Designing a minibinder against a bacterial helix-turn-helix protein

A protein surface that mixes oily side chains with charged ones poses an awkward chemical problem. Covering nonpolar groups releases water and is usually favorable, but covering a charge is costly unless a partner replaces the water it loses. The site considered here, on a bacterial DNA-binding helix-turn-helix protein, is such a surface, and the binder is a helical miniprotein of 85 residues. All structures and changes in binding described here are a computational model's predictions, not observations.

Target sequence: MLKLDKQDSVFKALSDPKRREILDLLSIKPKTTGEICSHFKSLDRCTVMQHLKVLEHAGLLIVKSRTDSMELFRPCPHSGNL

Starting binder sequence: MSEEELLRRIMEPAVEIIMAAHRGRKVPEYKLREFKKLSREAAKRPKLYKLLKRILREMMKTSDPKEKPMIERLLDIVEAEAEKA

Predicted structure:
Amino acid sequence: MLKLDKQDSVFKALSDPKRREILDLLSIKPKTTGEICSHFKSLDRCTVMQHLKVLEHAGLLIVKSRTDSMELFRPCPHSGNL
Amino acid sequence: MSEEELLRRIMEPAVEIIMAAHRGRKVPEYKLREFKKLSREAAKRPKLYKLLKRILREMMKTSDPKEKPMIERLLDIVEAEAEKA
């Protein structure tokens, strides 16, 4: 029986140091997917996008579509319910 | 607030604190205070309290040696706040 739910998805998301690094990069300001991919010179885009999907699934980042890019945000701890 | 949302709110300062230790940056005291405050809220919810400790322990297993003392400190905070609850 799978025990993975939303709380377990946070567990999985935070167990990988690269995903923790992505979250740290976003703690300063929002970034595009391209900016995150450029930061990880040794990882291809597909691998970075997989990390981003795990983080989004866990609710640890928010994706907003723009005309020609996608912006990535950390959820605001106190303003998520405004 | 749902337990899931509270977990996410707790883990935001936790990750920032751990990554500061990883990169050799000064650990922001206001983030430690934020983590402590939110950990007290988690202590009121037994399922969330257990999950928070499980996450920090898993991060310990996958952490760089520079991070381990700080993760231990965060675990100590979680336990101390639970004793006050």
């Amino acid at each position: 029986m799978l025990k993975l739910d939303k709380q377990d998805s946070v567990f999985k998301a935070l167990s990988d140091p690269k995903r923790r690094e992505i979250l740290d990069l976003l703690s300063i300001k929002p970034k595009t997917t391209g900016e995150i991919c450029s930061h990880f010179k040794s990882l291809d885009r597909c691998t970075v996008m997989q990390h981003l999907k795990v983080l989004e699934h866990a609710g640890l980042l928010i994706v907003k579509s723009r005309t020609d890019s996608m912006e990535l945000f950390r959820p605001c701890p106190h303003s998520g319910n405004l | 607030m749902s337990e899931e949302e509270l977990l996410r709110r707790i883990m935001e300062p936790a990750v920032e604190i751990i990554m500061a230790a990883h990169r050799g940056r000064k650990v922001p005291e206001y983030k430690l205070r934020e983590f402590k405050k939110l950990s007290r809220e988690a202590a009121k919810r037994p399922k969330l309290y257990k999950l928070l400790k499980r996450i920090l322990r898993e991060m310990m297993k996958t952490s760089d040696p520079k991070e381990k003392p700080m993760i231990e400190r965060l675990l100590d905070i979680v336990e101390a706040e639970a004793e006050k609850a």

The binder meets the target mainly through its first and third helices. Each step makes one or more mutations in the parent, meaning the best design so far, and they are carried forward only if the variant improves on it. All mutations are in the binder.

Step 1 is M11R, and with it introduced, the predicted affinity for the target falls sharply. In the parent, Met11 on helix 1 lies against the target's Leu14. The variant has no reliable modelled complex, so its contacts are unknown. The likely trouble is that arginine brings a strongly hydrated charge to a spot suited to a nonpolar side chain.

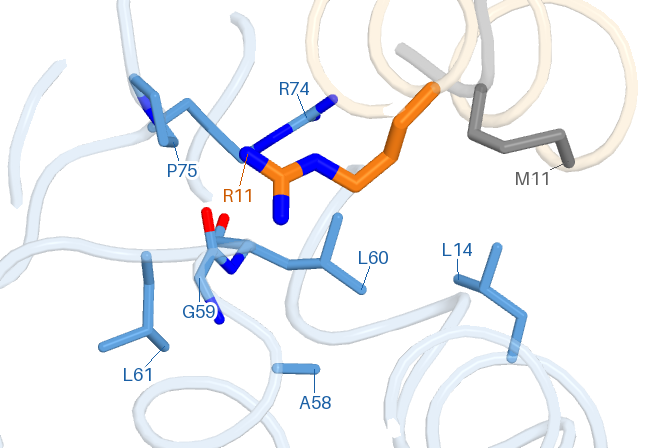
M11R laid onto the parent's pose near target Leu14, Leu60 and Arg74, with the old side chain gray, the new one orange and target residues blue. In every panel, a dashed line is a polar contact in that particular model; a bond that most other predictions lack is treated as absent in the text.

Step 2 is E67L. Provided this mutation is present, the binder's hold is expected to loosen greatly. Glu67, on helix 4, forms a salt bridge with the target's Arg20 in the parent, and the variant cannot be placed with confidence. Leucine offers nothing to a positive charge, so Arg20 may be left poorly compensated at the interface.

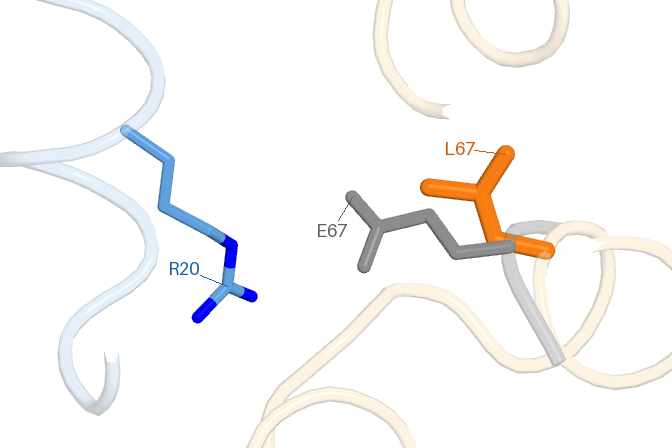
E67L beside target Arg20.

Step 3 is R8N, which is predicted to bind far worse than the parent. Arg8 on helix 1 sits uncomfortably near the like charge of target Lys6, but it also donates a hydrogen bond to the backbone of Ala58 and rests against the target's loop residues Gly59 and Leu60. Asparagine removes the repulsion, yet no dependable pose emerges. It is probably too short and polar to cover that loop.

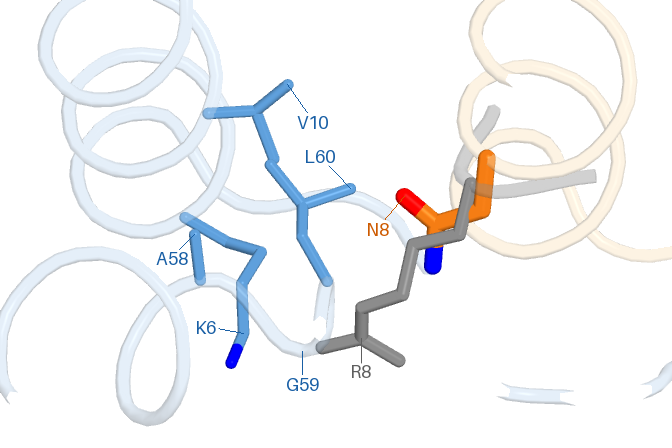
R8N with target Lys6, Val10, Ala58, Gly59 and Leu60.

Step 4 is E58F, and the computed affinity it confers trails the parent's by a wide margin. Glu58 on helix 3 touches the target's Phe11 and Ser15. Pairing one aromatic ring with another looks attractive, but the model finds no convincing complex. A rigid, bulky ring may not fit where the flexible glutamate does, and it is a poorer neighbor for a serine hydroxyl.

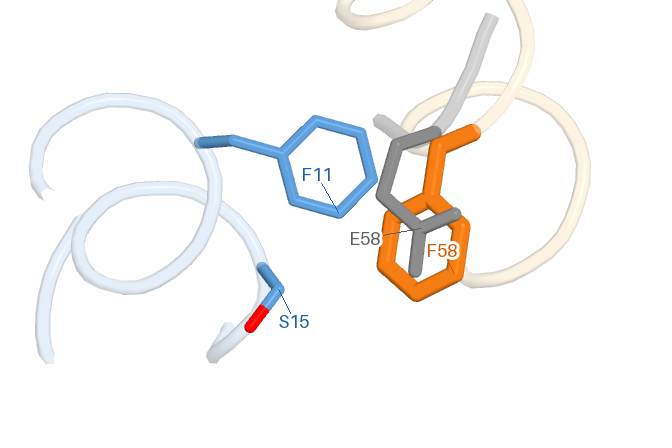
E58F next to target Phe11 and Ser15.

Step 5 combines E3M, E4M and E67R, and with these introduced, predicted affinity drops steeply. In the parent, Glu3 grazes target Gln7, Glu4 lies against Lys6, and Glu67 pairs with Arg20. The variant's placement is uncertain. Removing acids near Lys6 and setting an arginine opposite Arg20 could both hurt, and this step cannot separate them.

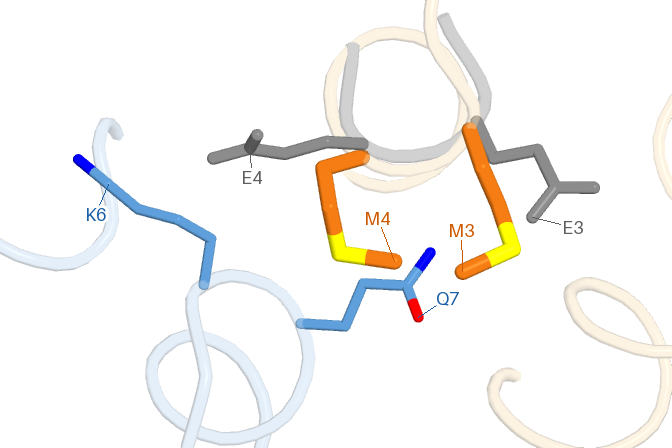
E4M and E3M laid onto the parent's pose near target Lys6 and Gln7.

Step 6 brings R8K, L51M and I55L. With all three present, the binder's hold is expected to stay about the same. Lys8 gives up the hydrogen bond to target Ala58 but lays its carbon chain against Val10 and Leu60. On helix 3, Met51 only brushes Gln7, Asp8 and Phe11, where Leu51 sat against Gln7, and Leu55 covers Phe11 and Leu14 as isoleucine did. The binder's Val15 also loses touch with target Arg20. These conservative swaps may each be neutral or may offset one another.

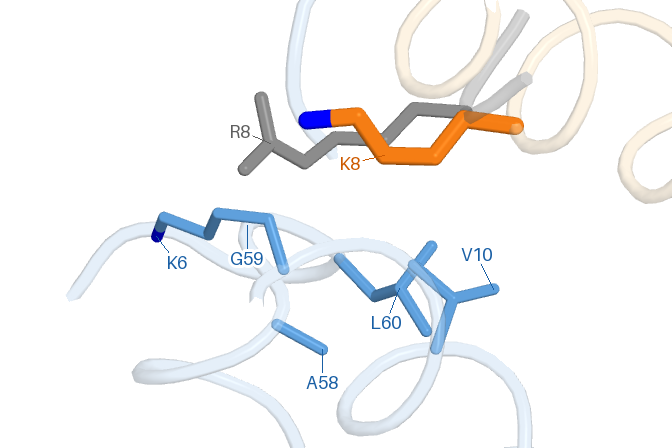
R8K among target Lys6, Val10, Ala58, Gly59 and Leu60.

Step 7 is R25H, which is modelled to bind about as well as the parent. Arg25, in a binder loop, forms a salt bridge with target Asp24, whereas histidine makes no lasting contact. The bridge from the binder's Arg23 to target Glu21 disappears too. These ion pairs seem to contribute little, perhaps because water competes well for them.

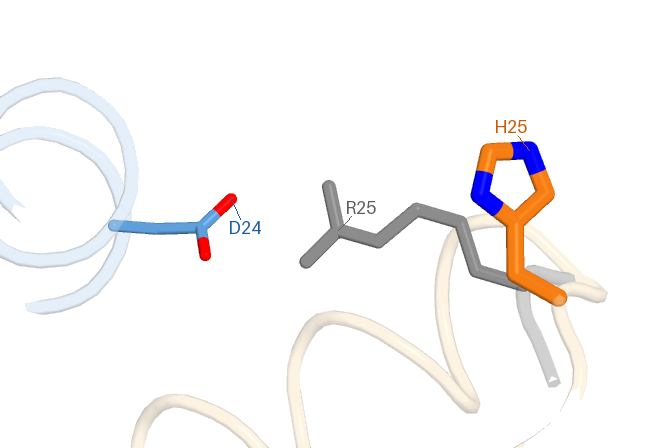
R25H near target Asp24.

Step 8 is R8Q, and its predicted affinity plainly trails the parent's. Gln8 keeps the hydrogen bond to the target's Ala58 backbone and the contact with Gly59, but no longer reaches Leu60. Lysine did roughly the reverse in a variant that held level. Together with the asparagine result, this suggests that nonpolar coverage of Leu60 matters more than the hydrogen bond.

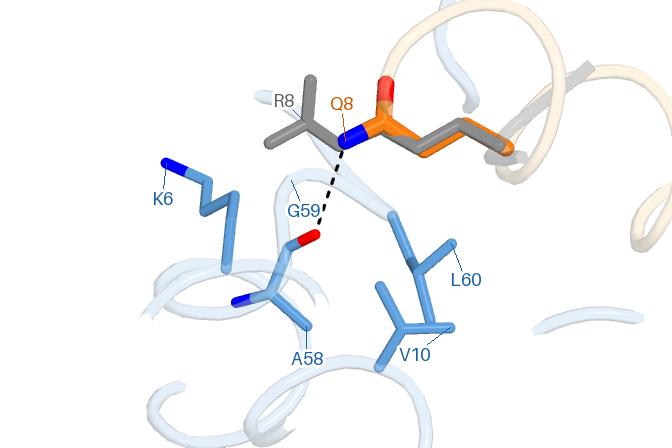
R8Q with target Lys6, Val10, Ala58, Gly59 and Leu60.

Step 9 groups E5R, R9K and R54E, and with them introduced, computed affinity holds steady. Position 5 makes no stable contact before or after, and position 9 loses a faint one with target Ser79. Glu54 on helix 3 forfeits the arginine's salt bridge to target Asp8 and keeps only a glancing contact with Phe11. Elsewhere, the binder's Glu16 settles against target Ser27, and Arg8 loses its hydrogen bond to Ala58. The contacts do not clearly explain why the charge reversal is tolerated, and the other mutations may compensate.

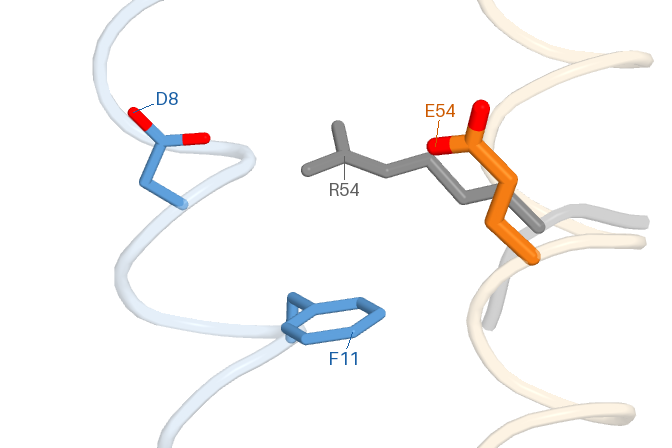
R54E beside target Asp8 and Phe11.

Step 10 is E5T, under which the binder's hold is expected to remain much as it was. Neither glutamate nor threonine at this helix 1 position engages the target steadily. The modelled complex does lose the contacts of the binder's Val15 and Glu67 with target Arg20. That tempers the reading of step 2, since the harm from E67L may involve more than a missing salt bridge.

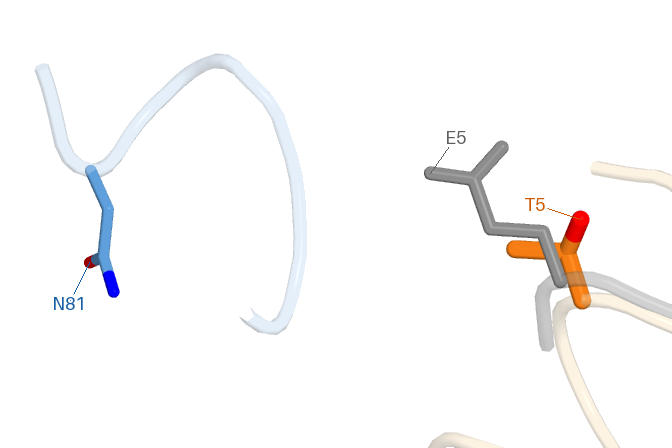
E5T with target Asn81.

Step 11 is R9K alone, and relative to the parent it is predicted to bind about the same. Arg9 only skims Ser79 near the end of the target chain, and lysine keeps the charge while making no persistent contact. This position appears peripheral.

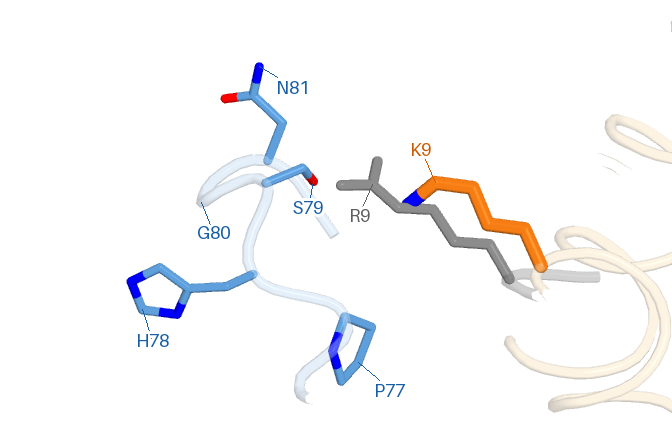
R9K near the target stretch from Pro77 to Asn81.

Step 12 is M59L, whose computed affinity falls far short of the parent's. Met59 on helix 3 lies along target Arg20, and the leucine variant yields no trustworthy complex. Both residues are nonpolar, so shape is the likely issue. Methionine is unbranched and can bend around a neighbor, while leucine is shorter and forked.

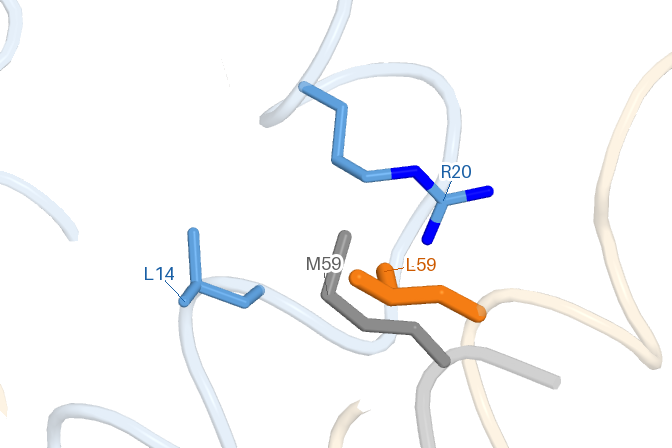
M59L with target Leu14 and Arg20.

Step 13 joins E12K, E34D and E67R, and with these introduced, predicted affinity falls a long way. In the parent, Glu12 on helix 1 pairs with target Arg74 and touches Pro77, Glu34 on helix 2 has no regular target contact, and Glu67 pairs with Arg20. No clear pose survives. Two of the mutations turn a positive charge toward a target arginine, so repulsion is plausible, although neither is tested alone. The starting design remains the parent.

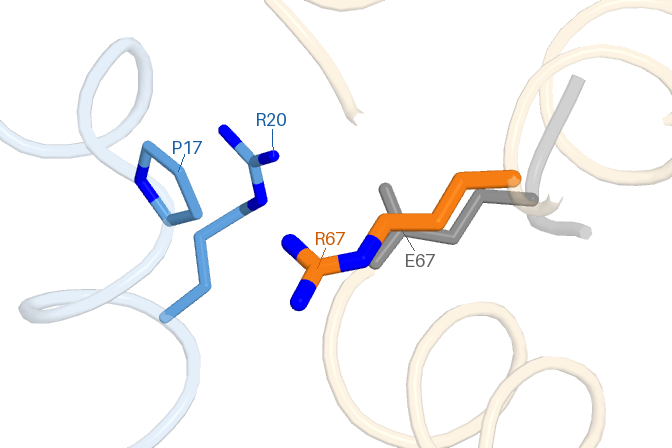
E67R laid onto the parent's pose near target Pro17 and Arg20.

Step 14 is E12L. Provided it is present, the binder's hold is predicted to tighten. Position 12 gives up its salt bridge to target Arg74 and its contact with Pro77, and the leucine instead nestles against Leu23 and Leu60. Burying these nonpolar side chains apparently returns more than the ion pair did, and spares the cost of stripping water from a carboxylate. This variant becomes the parent.

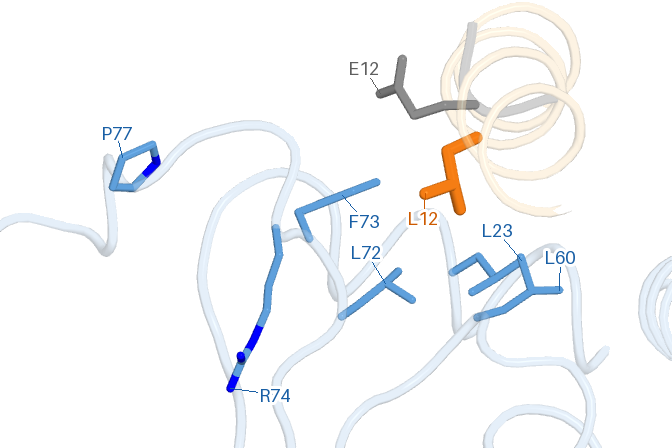
E12L with target Leu23, Leu60, Arg74 and Pro77.

Step 15 is L51M, which is predicted to bind better than the new parent. Leu51 contacts only target Gln7, while the longer methionine extends across Gln7, Asp8 and Phe11. The binder's Ile55 also gains a contact with target Val10. The benefit probably comes from fuller coverage of this target helix. The same mutation made only light contacts in step 6, with different companions and a different parent, a reminder that a neutral combination can contain a useful mutation. L51M is carried forward alongside E12L.

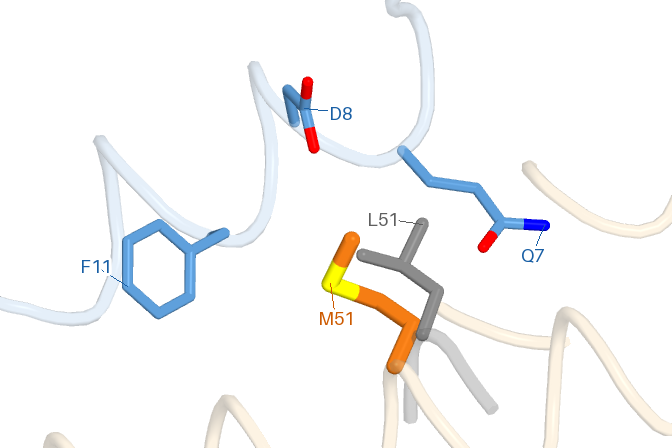
L51M against target Gln7, Asp8 and Phe11.

Step 16 combines E4D, R8I and E16R on helix 1, and the predicted affinity they confer exceeds the parent's. Asp4 stays against target Lys6, as the glutamate did. Ile8 loses the hydrogen bond to Ala58 but still covers Gly59 and Leu60, now without a charge. Arg16 keeps the contact with target Ser27 and drops the salt bridge that Glu16 makes with Arg74 in this parent. Isoleucine fits the earlier inference that position 8 needs nonpolar reach, but no single mutation can be credited. All three are kept.

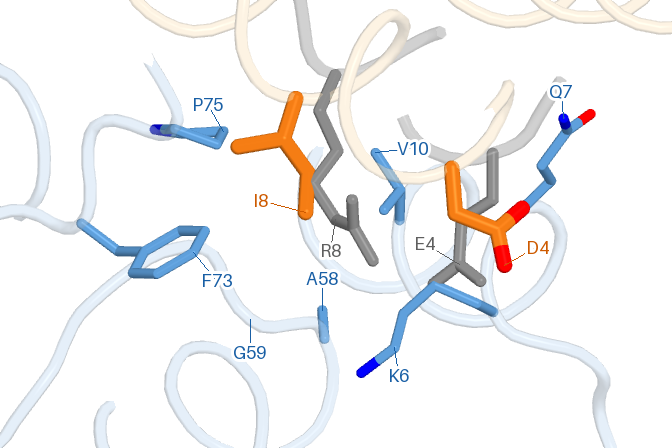
R8I and E4D with target Lys6, Gln7, Val10, Ala58 and Gly59.

The best design overall is the product of step 16, carrying E4D, R8I, E12L, E16R and L51M. It is predicted to bind far better than the starting design, and its interface is modelled with confidence.

Final binder sequence: MSEDELLIRIMLPAVRIIMAAHRGRKVPEYKLREFKKLSREAAKRPKLYKMLKRILREMMKTSDPKEKPMIERLLDIVEAEAEKA

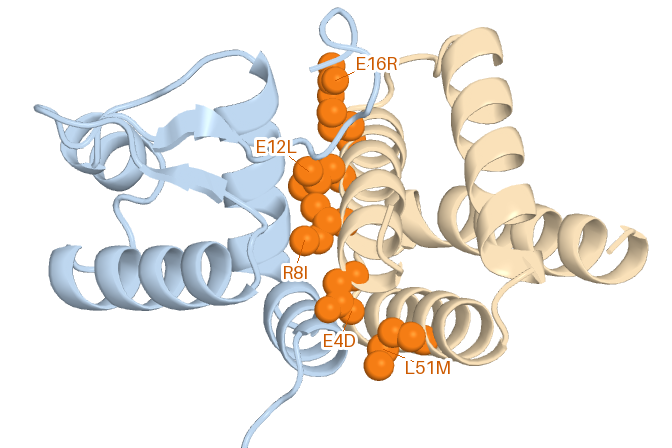
The final complex, with the target pale blue, the binder pale orange and the side chains that differ from the start as orange spheres.

The predictions favor a binder that covers the target's nonpolar side chains with well-fitted nonpolar ones. On helix 1, that means Leu7 against target Gln7 and Val10, Met11 and Val15 against Leu14, Leu12 against Leu23 and Leu60, and a residue at position 8, such as isoleucine, with enough hydrocarbon to reach Leu60. On helix 3, they favor a flexible methionine at 51, an aliphatic residue at 55 over target Phe11 and Leu14, and methionine at 59 along Arg20. The best design also retains Glu58 beside target Phe11 and Ser15, and Thr62, never mutated, hydrogen bonds to Arg20 and the Ser15 backbone.

Salt bridges appear more negotiable. The binder's Arg23, Lys47 and Arg54 pair with target Asp24, Asp5 and Asp8 in the final model, but several ion pairs are lost along the way without a net predicted penalty, and positions 5, 9 and 25 tolerate the changes tried. Glutamate remains the favored residue at 67, even though its bridge to Arg20 is absent from the final model. The predictions argue against arginine at 11, asparagine or glutamine at 8, phenylalanine at 58 and leucine at 59 or 67, and, less certainly, against positive charges facing the target's arginines from positions 12 and 67.